Student: The target is an ATP-cone domain-containing protein from unclassified Candidatus Saccharibacteria: MNMGGPITHVVKNSHHRHPEPFDREKLHKSIVAACLSSGAPAGHAESMARRVVGEVEAWVESRPEVTSNDIRRVASQGLRTYHPDASFLYEHHRSTL

The starting binder is an antibody Fv: VH: QVQLQESGPGLVKPSETLSLTCTVSGFSVRRSFLHWVRQAPGKGLEWLGVIDNDGTTDYNTPFTSRLTISVDTSKNQFSLKLSSVTAADTAVYYCARERWGALDHWGQGTLVTVSS VL: EIVLTQSPDFQSVTPKEKVTITCRASQSVGSALHWYQQKPDQSPKLLIKHVSQSVSGIPSRFSGSGSGTDFTLTINSLEAEDAATYYCQQLYGYPLTFGQGTKLEIK

The predicted pose of the binder on its target:
Amino acid sequence: MNMGGPITHVVKNSHHRHPEPFDREKLHKSIVAACLSSGAPAGHAESMARRVVGEVEAWVESRPEVTSNDIRRVASQGLRTYHPDASFLYEHHRSTL
Amino acid sequence: QVQLQESGPGLVKPSETLSLTCTVSGFSVRRSFLHWVRQAPGKGLEWLGVIDNDGTTDYNTPFTSRLTISVDTSKNQFSLKLSSVTAADTAVYYCARERWGALDHWGQGTLVTVSS
Amino acid sequence: EIVLTQSPDFQSVTPKEKVTITCRASQSVGSALHWYQQKPDQSPKLLIKHVSQSVSGIPSRFSGSGSGTDFTLTINSLEAEDAATYYCQQLYGYPLTFGQGTKLEIK
């Protein structure tokens, strides 16, 4: 039985930052942006983003804490199977901005 | 193992509501994209709709006014209600799990006949 | 709505022959194209996902190819157990659609 709390916390790389709750809307927006940048139509981008968020939520559900890199890895792995170009853009989002 | 099983009445009278339940094991309905598909005797596959991991539904256009798909996470089940049925709704009804756009596991199907 | 048109509707084939079934989409579906096998009185079974990706438990004689709007399912050496109806399916966008099906029979 998974007895973790209802909210998974995301651990940042900063030594002075407290973990933040997992934010599905932030992830959703990031995936939509990557899909649109790779040329996907908006409706398709929304559909893919819902699938990525669902995959990540399933993965974090049993875990009280995860890192932001863990989330990026799981999200990009899921998206890569379906949309490699969007996955690449998502995975390297910080380095492009 | 991932398994899906449809259940419900095999005979429904015209104008009434067809109601089916899909019982799932080996995964949780809570985190899944779950579909209903039907097949009239001797015909092809017809997509009815999907419910996603947050309860959002998308229905095929001919069914938007008659179809309800819902989930019961405590029972690990999801269901279909199709109102105002006619003989044209006679079909084998399948539930299926989706991963990334593909329906990777299907129930065995249940025949529903609409007849007086 | 994205219409998927399969060819042929029906084919009678000899065991050990190579069989091809085509699926043409009314607009590009990228790689969001999947294939199913349905044997008589059984539920459909996923054969190939995302155009050409293998599925665990499916014999290697089944393969898929194509891109954009034109896709092909190939059975490289047909076996008697492959007598079935085959469907392509897209979920590039809603509504999810299936092709009309291709029925294979064994001579």
């Amino acid at each position: 039985m998974n007895m973790g709390g209802p909210i998974t916390h995301v651990v940042k790389n900063s030594h002075h930052r407290h973990p933040e709750p997992f934010d599905r809307e932030k992830l959703h927006k990031s995936i939509v942006a990557a899909c649109l940048s790779s040329g996907a139509p908006a409706g398709h981008a929304e559909s893919m983003a819902r699938r990525v968020v669902g995959e990540v939520e399933a993965w974090v559900e049993s875990r009280p804490e995860v890192t932001s890199n863990d989330i990026r890895r799981v999200a990009s792995q899921g998206l890569r199977t379906y949309h490699p170009d969007a996955s690449f853009l998502y995975e390297h989002h910080r380095s492009t901005l | 193992q991932v398994q899906l099983q449809e259940s419900g009445p095999g005979l429904v009278k015209p104008s009434e509501t067809l109601s089916l339940t899909c019982t799932v094991s080996g995964f949780s309905v809570r985190r899944s994209f779950l579909h209903w598909v039907r097949q009239a005797p001797g015909k092809g596959l017809e997509w009815l709709g999907v419910i996603d991991n947050d309860g959002t539904t998308d229905y095929n256009t001919p069914f938007t006014s008659r179809l309800t798909i819902s989930v019961d996470t405590s029972k690990n089940q999801f269901s279909l209600k199709l109102s105002s049925v006619t003989a044209a709704d006679t079909a084998v009804y399948y539930c299926a799990r989706e991963r990334w756009g593909a329906l990777d596991h299907w129930g065995q199907g249940t025949l529903v006949t609409v007849s007086s | 709505e994205i219409v998927l048109t399969q060819s042929p509707d029906f084919q009678s084939v000899t065991p050990k022959e190579k069989v091809t079934i085509t699926c043409r989409a009314s607009q590009s579906v990228g790689s969001a194209l999947h294939w199913y096998q349905q044997k008589p009185d059984q539920s459909p079974k996923l054969l190939i996902k995302h155009v050409s990706q293998s599925v665990s438990g499916i014999p290697s004689r089944f393969s898929g190819s194509g891109s954009g709007t034109d896709f092909t399912l190939t059975i490289n050496s047909l076996e008697a157990e492959d007598a079935a109806t085959y469907y392509c399916q897209q979920l590039y966008g809603y509504p999810l659609t299936f092709g009309q099906g291709t029925k294979l029979e064994i001579k």

How does it sit?

Tutor: It lies against a helical surface. All structures and binding outcomes here are computed, not measured. Numbering runs sequentially along each chain; H: and L: mark the binder's heavy and light chains, and target residues have no prefix.

H:Asp52 and H:Asp58 form salt bridges with Arg50, H:Glu98 with Arg51, H:Arg99 with Glu55, and H:Asp54 with Arg24. H:Phe33 rests against Arg50 and Arg51, and H:Trp100 against Arg51, Val52, Gly78 and Tyr82. The light chain reaches His44, Arg51, Thr81 and Tyr82. Each trial mutates the best design so far, the parent.

Student: H:Arg31 pairs with Glu61, and H:Asp52 with Arg50. What would you anticipate from H:R31M/H:D52Y?

Tutor: A predicted improvement, making this the parent. H:Met31 lies against Ala58 and Glu61, H:Tyr52 against Arg50. Both old salt bridges go, as does H:Arg99's, while the H:Trp100 backbone gains a hydrogen bond to Glu55. Added packing may outweigh the lost charge pairs, though neither mutation is isolated.

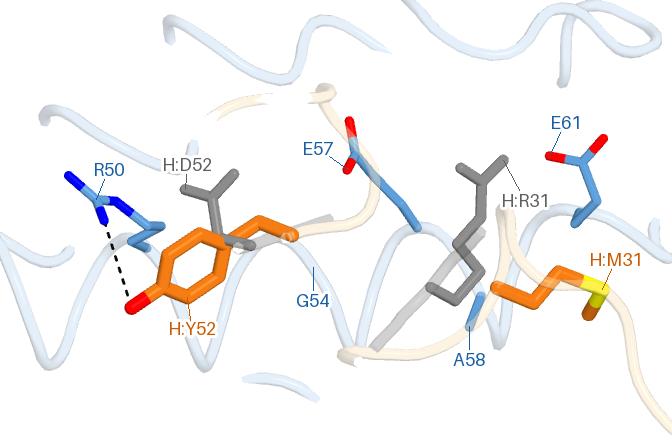
H:R31M/H:D52Y, with old side chains gray, new ones orange, and target residues including Arg50, Ala58 and Glu61 blue. Here and below, any dashes link polar atoms that lie close in one sampled model; the text follows the consensus of the predictions, so the two can differ.

Student: H:Asp54 now grazes Arg24, while H:Trp100 contacts Val52, Glu55 and Gly78. Would H:D54L/H:W100T be preferred over the parent?

Tutor: No, the parent is predicted to bind far better. The variant has no reliable placement, so its contacts are unknown. Threonine probably cannot cover the surface that the broad indole ring does.

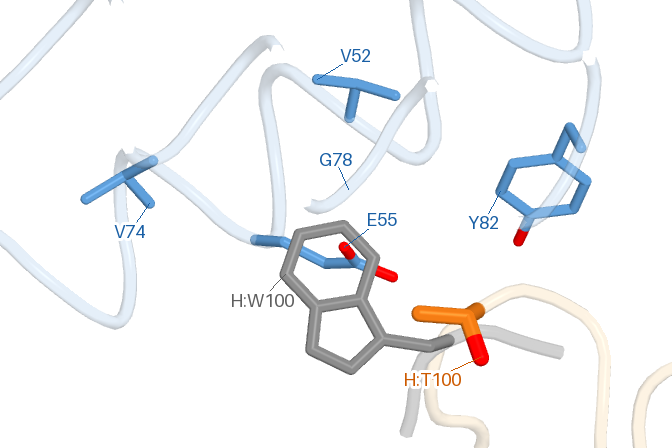
H:W100T beside Val52, Glu55 and Gly78.

Student: I need a binder at least as good as the parent. Does H:D54I/L:Y92S clear that bar? Besides the aspartate near Arg24, it replaces L:Tyr92, which rests on His44 and hydrogen-bonds to it through the backbone.

Tutor: No, it is predicted to fall far short, with no dependable pose. Serine may be too small to pack against His44, but losing H:Asp54 could also matter.

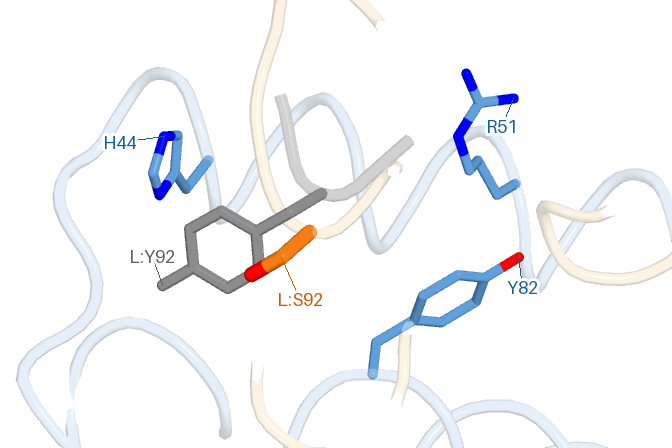
L:Y92S with His44, Arg51 and Tyr82.

Student: H:Met31 touches Ala58 and Glu61; H:Phe33 touches Arg51 and Gly54. What should I expect from H:M31V/H:F33L?

Tutor: Essentially no change in predicted binding, so the parent stays. H:Val31 keeps the same partners, and H:Leu33 meets Arg51 and Glu55. Smaller hydrophobic side chains seem adequate here.

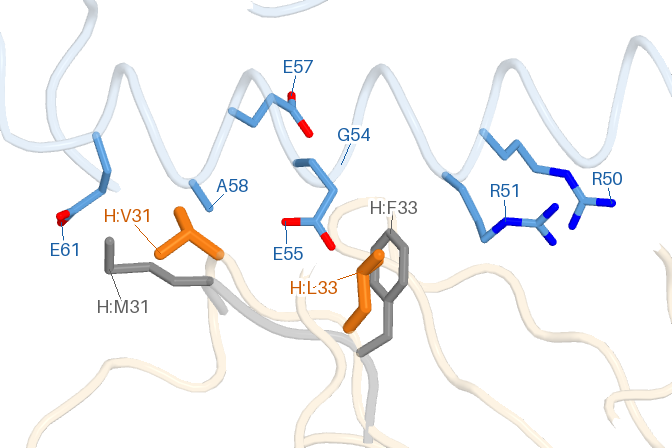
H:M31V/H:F33L with Arg51, Glu55, Ala58 and Glu61.

Student: Would H:Y52Q/H:W100T beat the parent? It replaces the ring on Arg50 and the ring against Val52, Glu55 and Gly78.

Tutor: No, modelled binding is far worse, and no trustworthy pose emerges. H:W100T has now fared badly with different partners, which casts suspicion on it without clearing H:Y52Q.

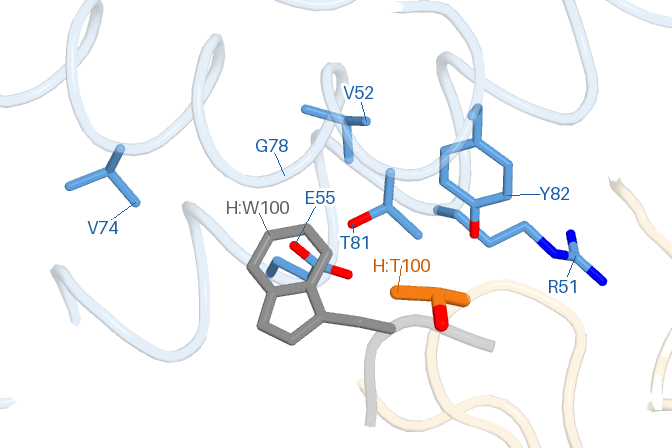
H:W100T amid Val52, Glu55, Val74, Gly78 and Tyr82.

Student: With H:Met31 on Ala58 and Glu61, and H:Tyr52 on Arg50, is H:M31Y/H:Y52W at least as good as the parent?

Tutor: Yes, it matches it in the predictions, but isn't carried forward. H:Trp52 spans Arg50 and Arg51, and H:Thr56 hydrogen-bonds to Arg50. However, H:Tyr31 touches only Glu61, and H:Arg30 loses its salt bridge there. Gains and losses may cancel.

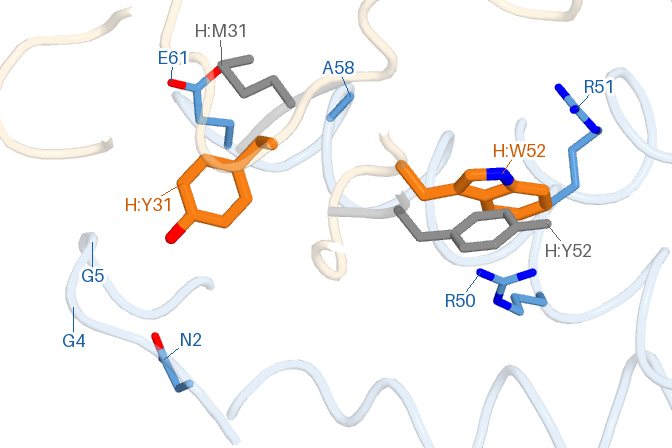
H:M31Y/H:Y52W near Arg50, Arg51 and Glu61.

Student: H:Arg30 pairs with Glu61, and H:Trp100 covers Val52, Glu55 and Gly78. What would H:R30S/H:W100H do?

Tutor: Predicted binding declines steeply, leaving the pose uncertain. The H:Arg30 bridge disappeared in the previous trial without net harm, so tryptophan is the likelier loss. Histidine is aromatic, but perhaps too small and polar.

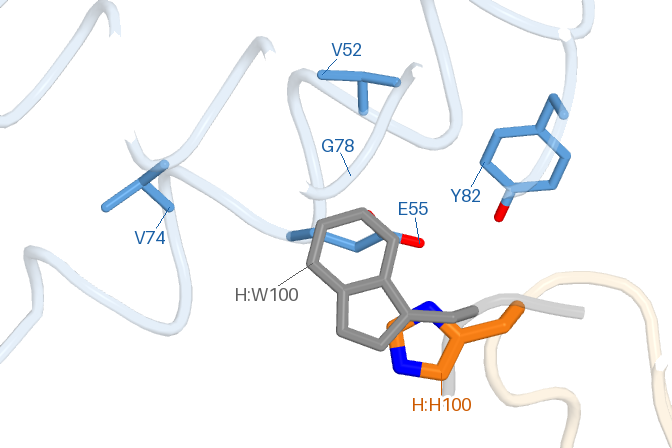
H:W100H facing Val52, Glu55 and Gly78.

Student: H:W100A/L:S31W replaces that same tryptophan, plus a serine hydrogen-bonded to Thr81's backbone. Would it be preferred?

Tutor: No, the predictions strongly favor the parent, and the variant cannot be placed reliably. Alanine presumably leaves the tryptophan's site empty, while the added bulk might crowd Thr81.

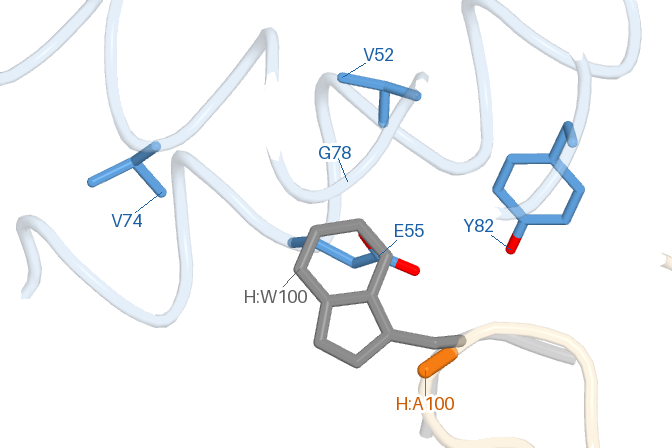
H:W100A with Val52, Val74 and Gly78.

Student: H:Gly55 has no lasting target contact, and L:Tyr92 sits on His44. Does H:G55N/L:Y92L meet the parent's standard?

Tutor: Yes, its computed binding is about equal, and the parent stays. H:Asn55 makes no lasting contact either. L:Leu92 touches His44 and Met48, with a backbone hydrogen bond to Ser47, suggesting that hydrophobic bulk can serve without a ring.

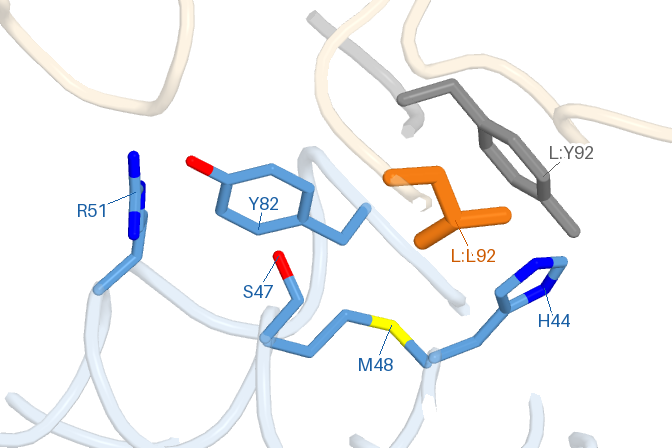
L:Y92L beside His44, Ser47 and Met48.

Student: H:Gly101 only brushes Tyr82, while L:Tyr92 engages His44. What do you anticipate for H:G101S/L:Y92F?

Tutor: Better predicted binding, and both mutations carry forward. H:Ser101 and L:Phe92 each press against Tyr82, the His44 contacts persist, and H:Trp100 reaches Val74. Enclosing Tyr82 from both chains plausibly helps.

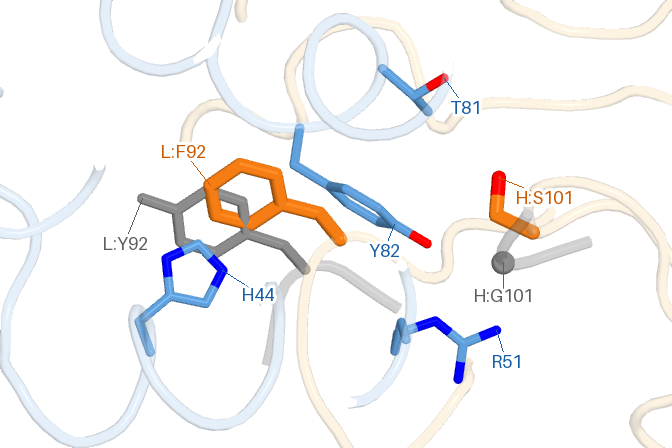
H:G101S/L:Y92F with His44, Thr81 and Tyr82.

Student: H:Glu98 pairs with Arg51 but lies near the like-charged Glu55; L:Ala32 touches Tyr82. Would you choose H:E98K/L:A32H over the parent?

Tutor: No, it is expected to bind far worse, and its pose is unresolved. Lysine might suit Glu55, but would probably repel Arg51. Histidine could also crowd Tyr82, so the blame can't be divided.

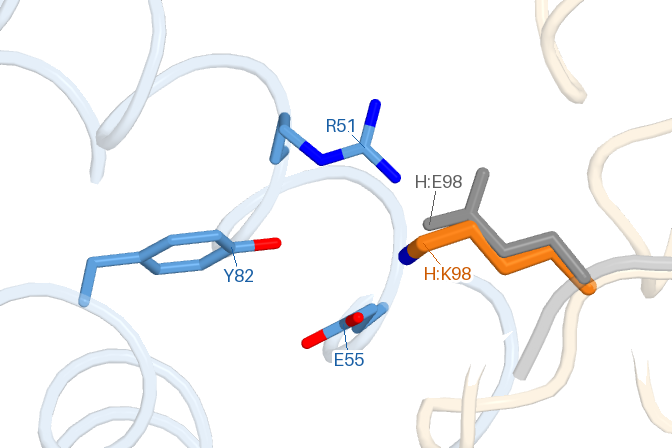
H:E98K laid onto the parent's pose, with Arg51, Glu55 and Tyr82.

Student: H:Ser32 lacks a steady target partner, and L:Tyr94 packs against and hydrogen-bonds to Arg51. Does H:S32A/L:Y94E clear the parent's bar?

Tutor: Yes, it is predicted to surpass it, and becomes the parent. L:Glu94 forms a salt bridge with Arg51 and a hydrogen bond to Ser47, although H:Asp58 loses its bridge to Arg50. Another acid beside Arg51 is the likely benefit. H:Ala32 still has no steady partner, but could act indirectly.

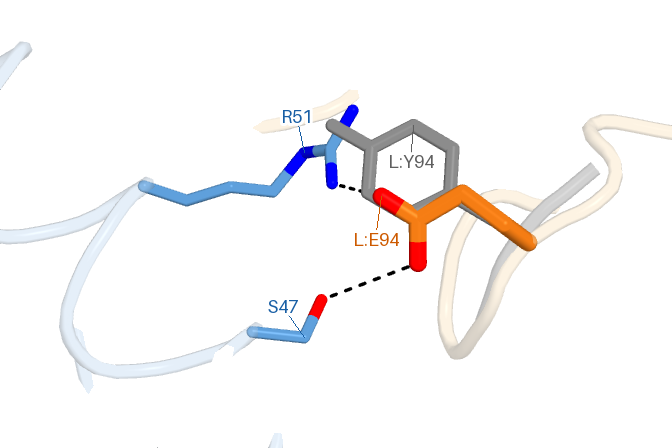
L:Y94E beside Ser47 and Arg51.

Student: H:Tyr52 leans on Arg50, and H:Asn53 hydrogen-bonds to Glu57. What would follow from H:Y52E/H:N53Y?

Tutor: Essentially unchanged modelled binding, so neither is kept. H:Glu52 forms a salt bridge with Arg50, while H:Tyr53 rests on Gly54 and hydrogen-bonds to its backbone. L:Glu94 loses its bond to Ser47. This looks like an even trade, with Arg50 accepting either a ring or an acid.

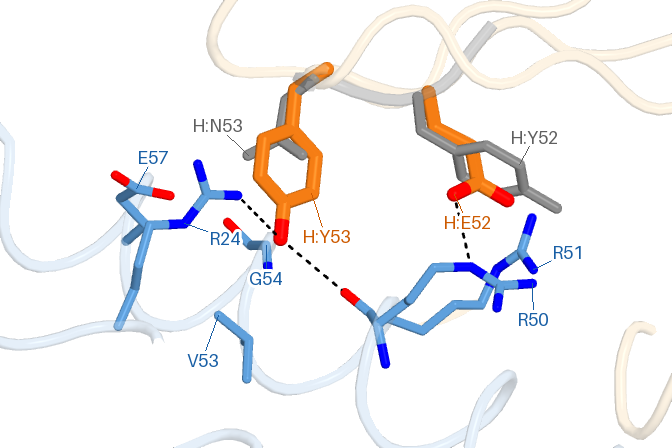
H:Y52E/H:N53Y with Arg50, Gly54 and Glu57.

Student: H:Ala102 has no persistent target contact; L:Phe92 meets His44 and Tyr82. Is H:A102V/L:F92Y preferable?

Tutor: No; neither is predicted to bind better, so the parent stands. H:Val102 gains no persistent contact, and L:Tyr92 reproduces phenylalanine's. The hydroxyl seems unimportant, hinting that H:G101S drove the earlier gain.

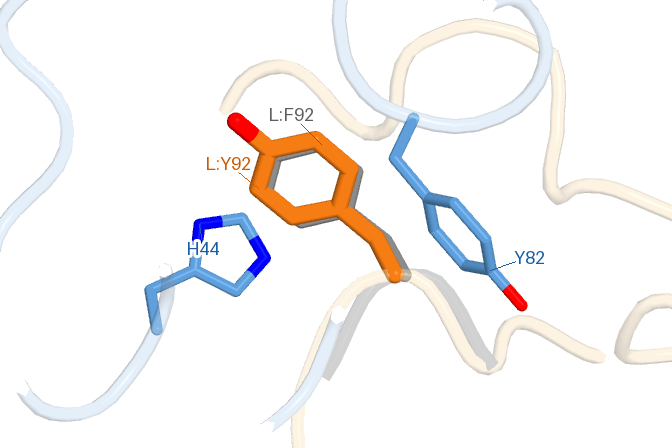
L:F92Y with His44 and Tyr82.

Student: H:Met31 now touches Glu57, Ala58 and Glu61, with L:Phe92 still on His44 and Tyr82. Does H:M31T/L:F92R at least equal the parent?

Tutor: No, predicted binding falls short. H:Thr31 loses Glu57; L:Arg92 still touches His44, but loses the backbone hydrogen bond and Tyr82. Reduced packing probably costs more than is recovered elsewhere, including salt bridges from H:Arg30 to Glu61 and H:Asp54 to Arg24.

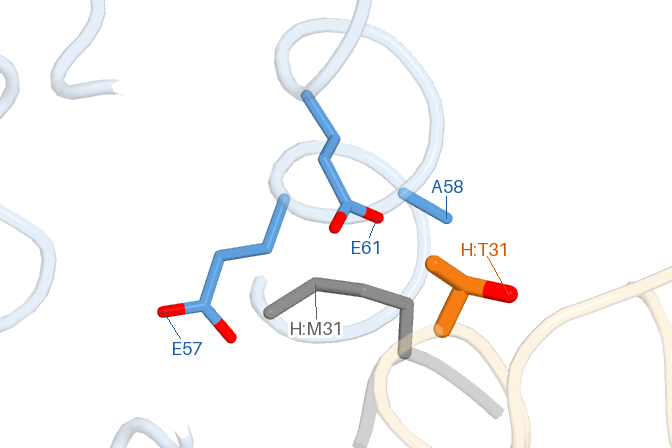
H:M31T beside Glu57, Ala58 and Glu61.

Student: H:Thr56 hardly reaches Arg50, and L:Leu91 lies against Arg51. What would you expect of H:T56I/L:L91A?

Tutor: A computed improvement, giving a new parent. H:Ile56 settles against Arg50, while L:Ala91 only skims Arg51 and Tyr82. H:Asp54 now bridges to Arg50, H:Tyr52 reaches Arg51, and H:Phe33 meets Glu55. Isoleucine may suit arginine's hydrocarbon stem, and alanine may give neighbors room to settle.

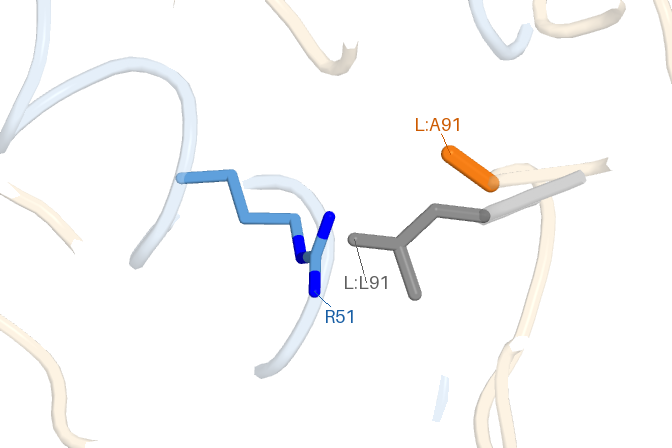
L:L91A next to Arg51.

Student: H:Asp54 pairs with Arg50, and L:Phe92 covers His44 and Tyr82. Would H:D54W/L:F92P be preferred?

Tutor: No, the parent is predicted to bind far better. H:Trp54 touches Arg24, Arg50 and Gly54, but its position's salt bridge is gone, H:Ile56 loses Arg50, and H:Tyr52 loses Arg51. L:Pro92 trades His44 and Tyr82 for a backbone hydrogen bond to Ser47. Either disruption could be responsible, and a new bridge from L:Glu94 to Arg50 apparently cannot compensate.

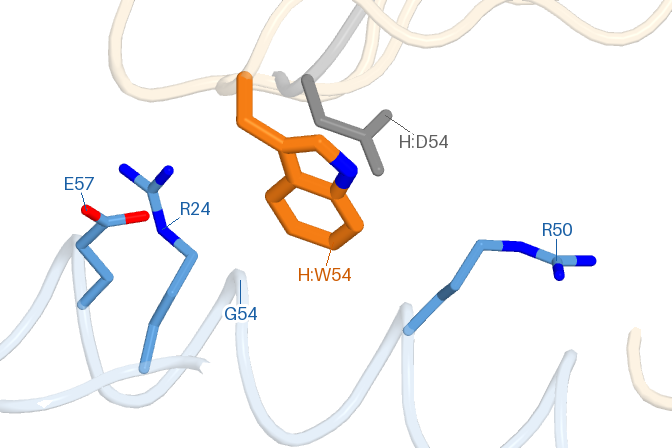
H:D54W with Arg24, Arg50 and Gly54.

Student: Which design comes out best overall?

Tutor: The one carrying H:R31M/H:S32A/H:D52Y/H:T56I/H:G101S and L:L91A/L:Y92F/L:Y94E. It has a confidently modelled interface and is predicted to bind far better than the start. Its sequence is: VH: QVQLQESGPGLVKPSETLSLTCTVSGFSVRMAFLHWVRQAPGKGLEWLGVIYNDGITDYNTPFTSRLTISVDTSKNQFSLKLSSVTAADTAVYYCARERWSALDHWGQGTLVTVSS VL: EIVLTQSPDFQSVTPKEKVTITCRASQSVGSALHWYQQKPDQSPKLLIKHVSQSVSGIPSRFSGSGSGTDFTLTINSLEAEDAATYYCQQAFGEPLTFGQGTKLEIK

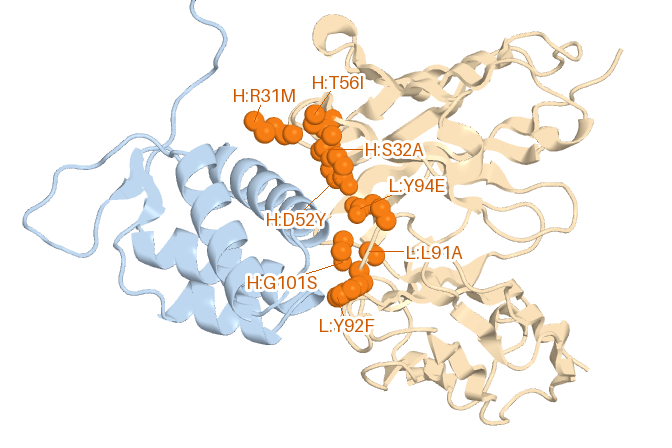
The whole final complex, with the target pale blue, the binder pale orange, and side chains that differ from the start as orange spheres.

Student: What does this target want from a binder?

Tutor: The predictions favor surrounding Arg50 and Arg51 with both acids and packing groups. H:Asp54, H:Glu98 and L:Glu94 supply the charge; H:Phe33, H:Tyr52 and H:Ile56 supply the packing, with a small L:Ala91 nearby. They also favor tryptophan at H:100 against Glu55, Val74 and Gly78, small residues such as H:Ser101 and L:Ala32 against Tyr82, and phenylalanine, tyrosine or leucine at L:92 against His44. Near Glu61, H:31 accepts methionine, valine or tyrosine.

They disfavor variants that shrink H:Trp100, reverse H:Glu98's charge, make H:54 bulky and hydrophobic, or put serine, arginine or proline at L:92. Because the mutations came in pairs, each of these single-position preferences remains an inference.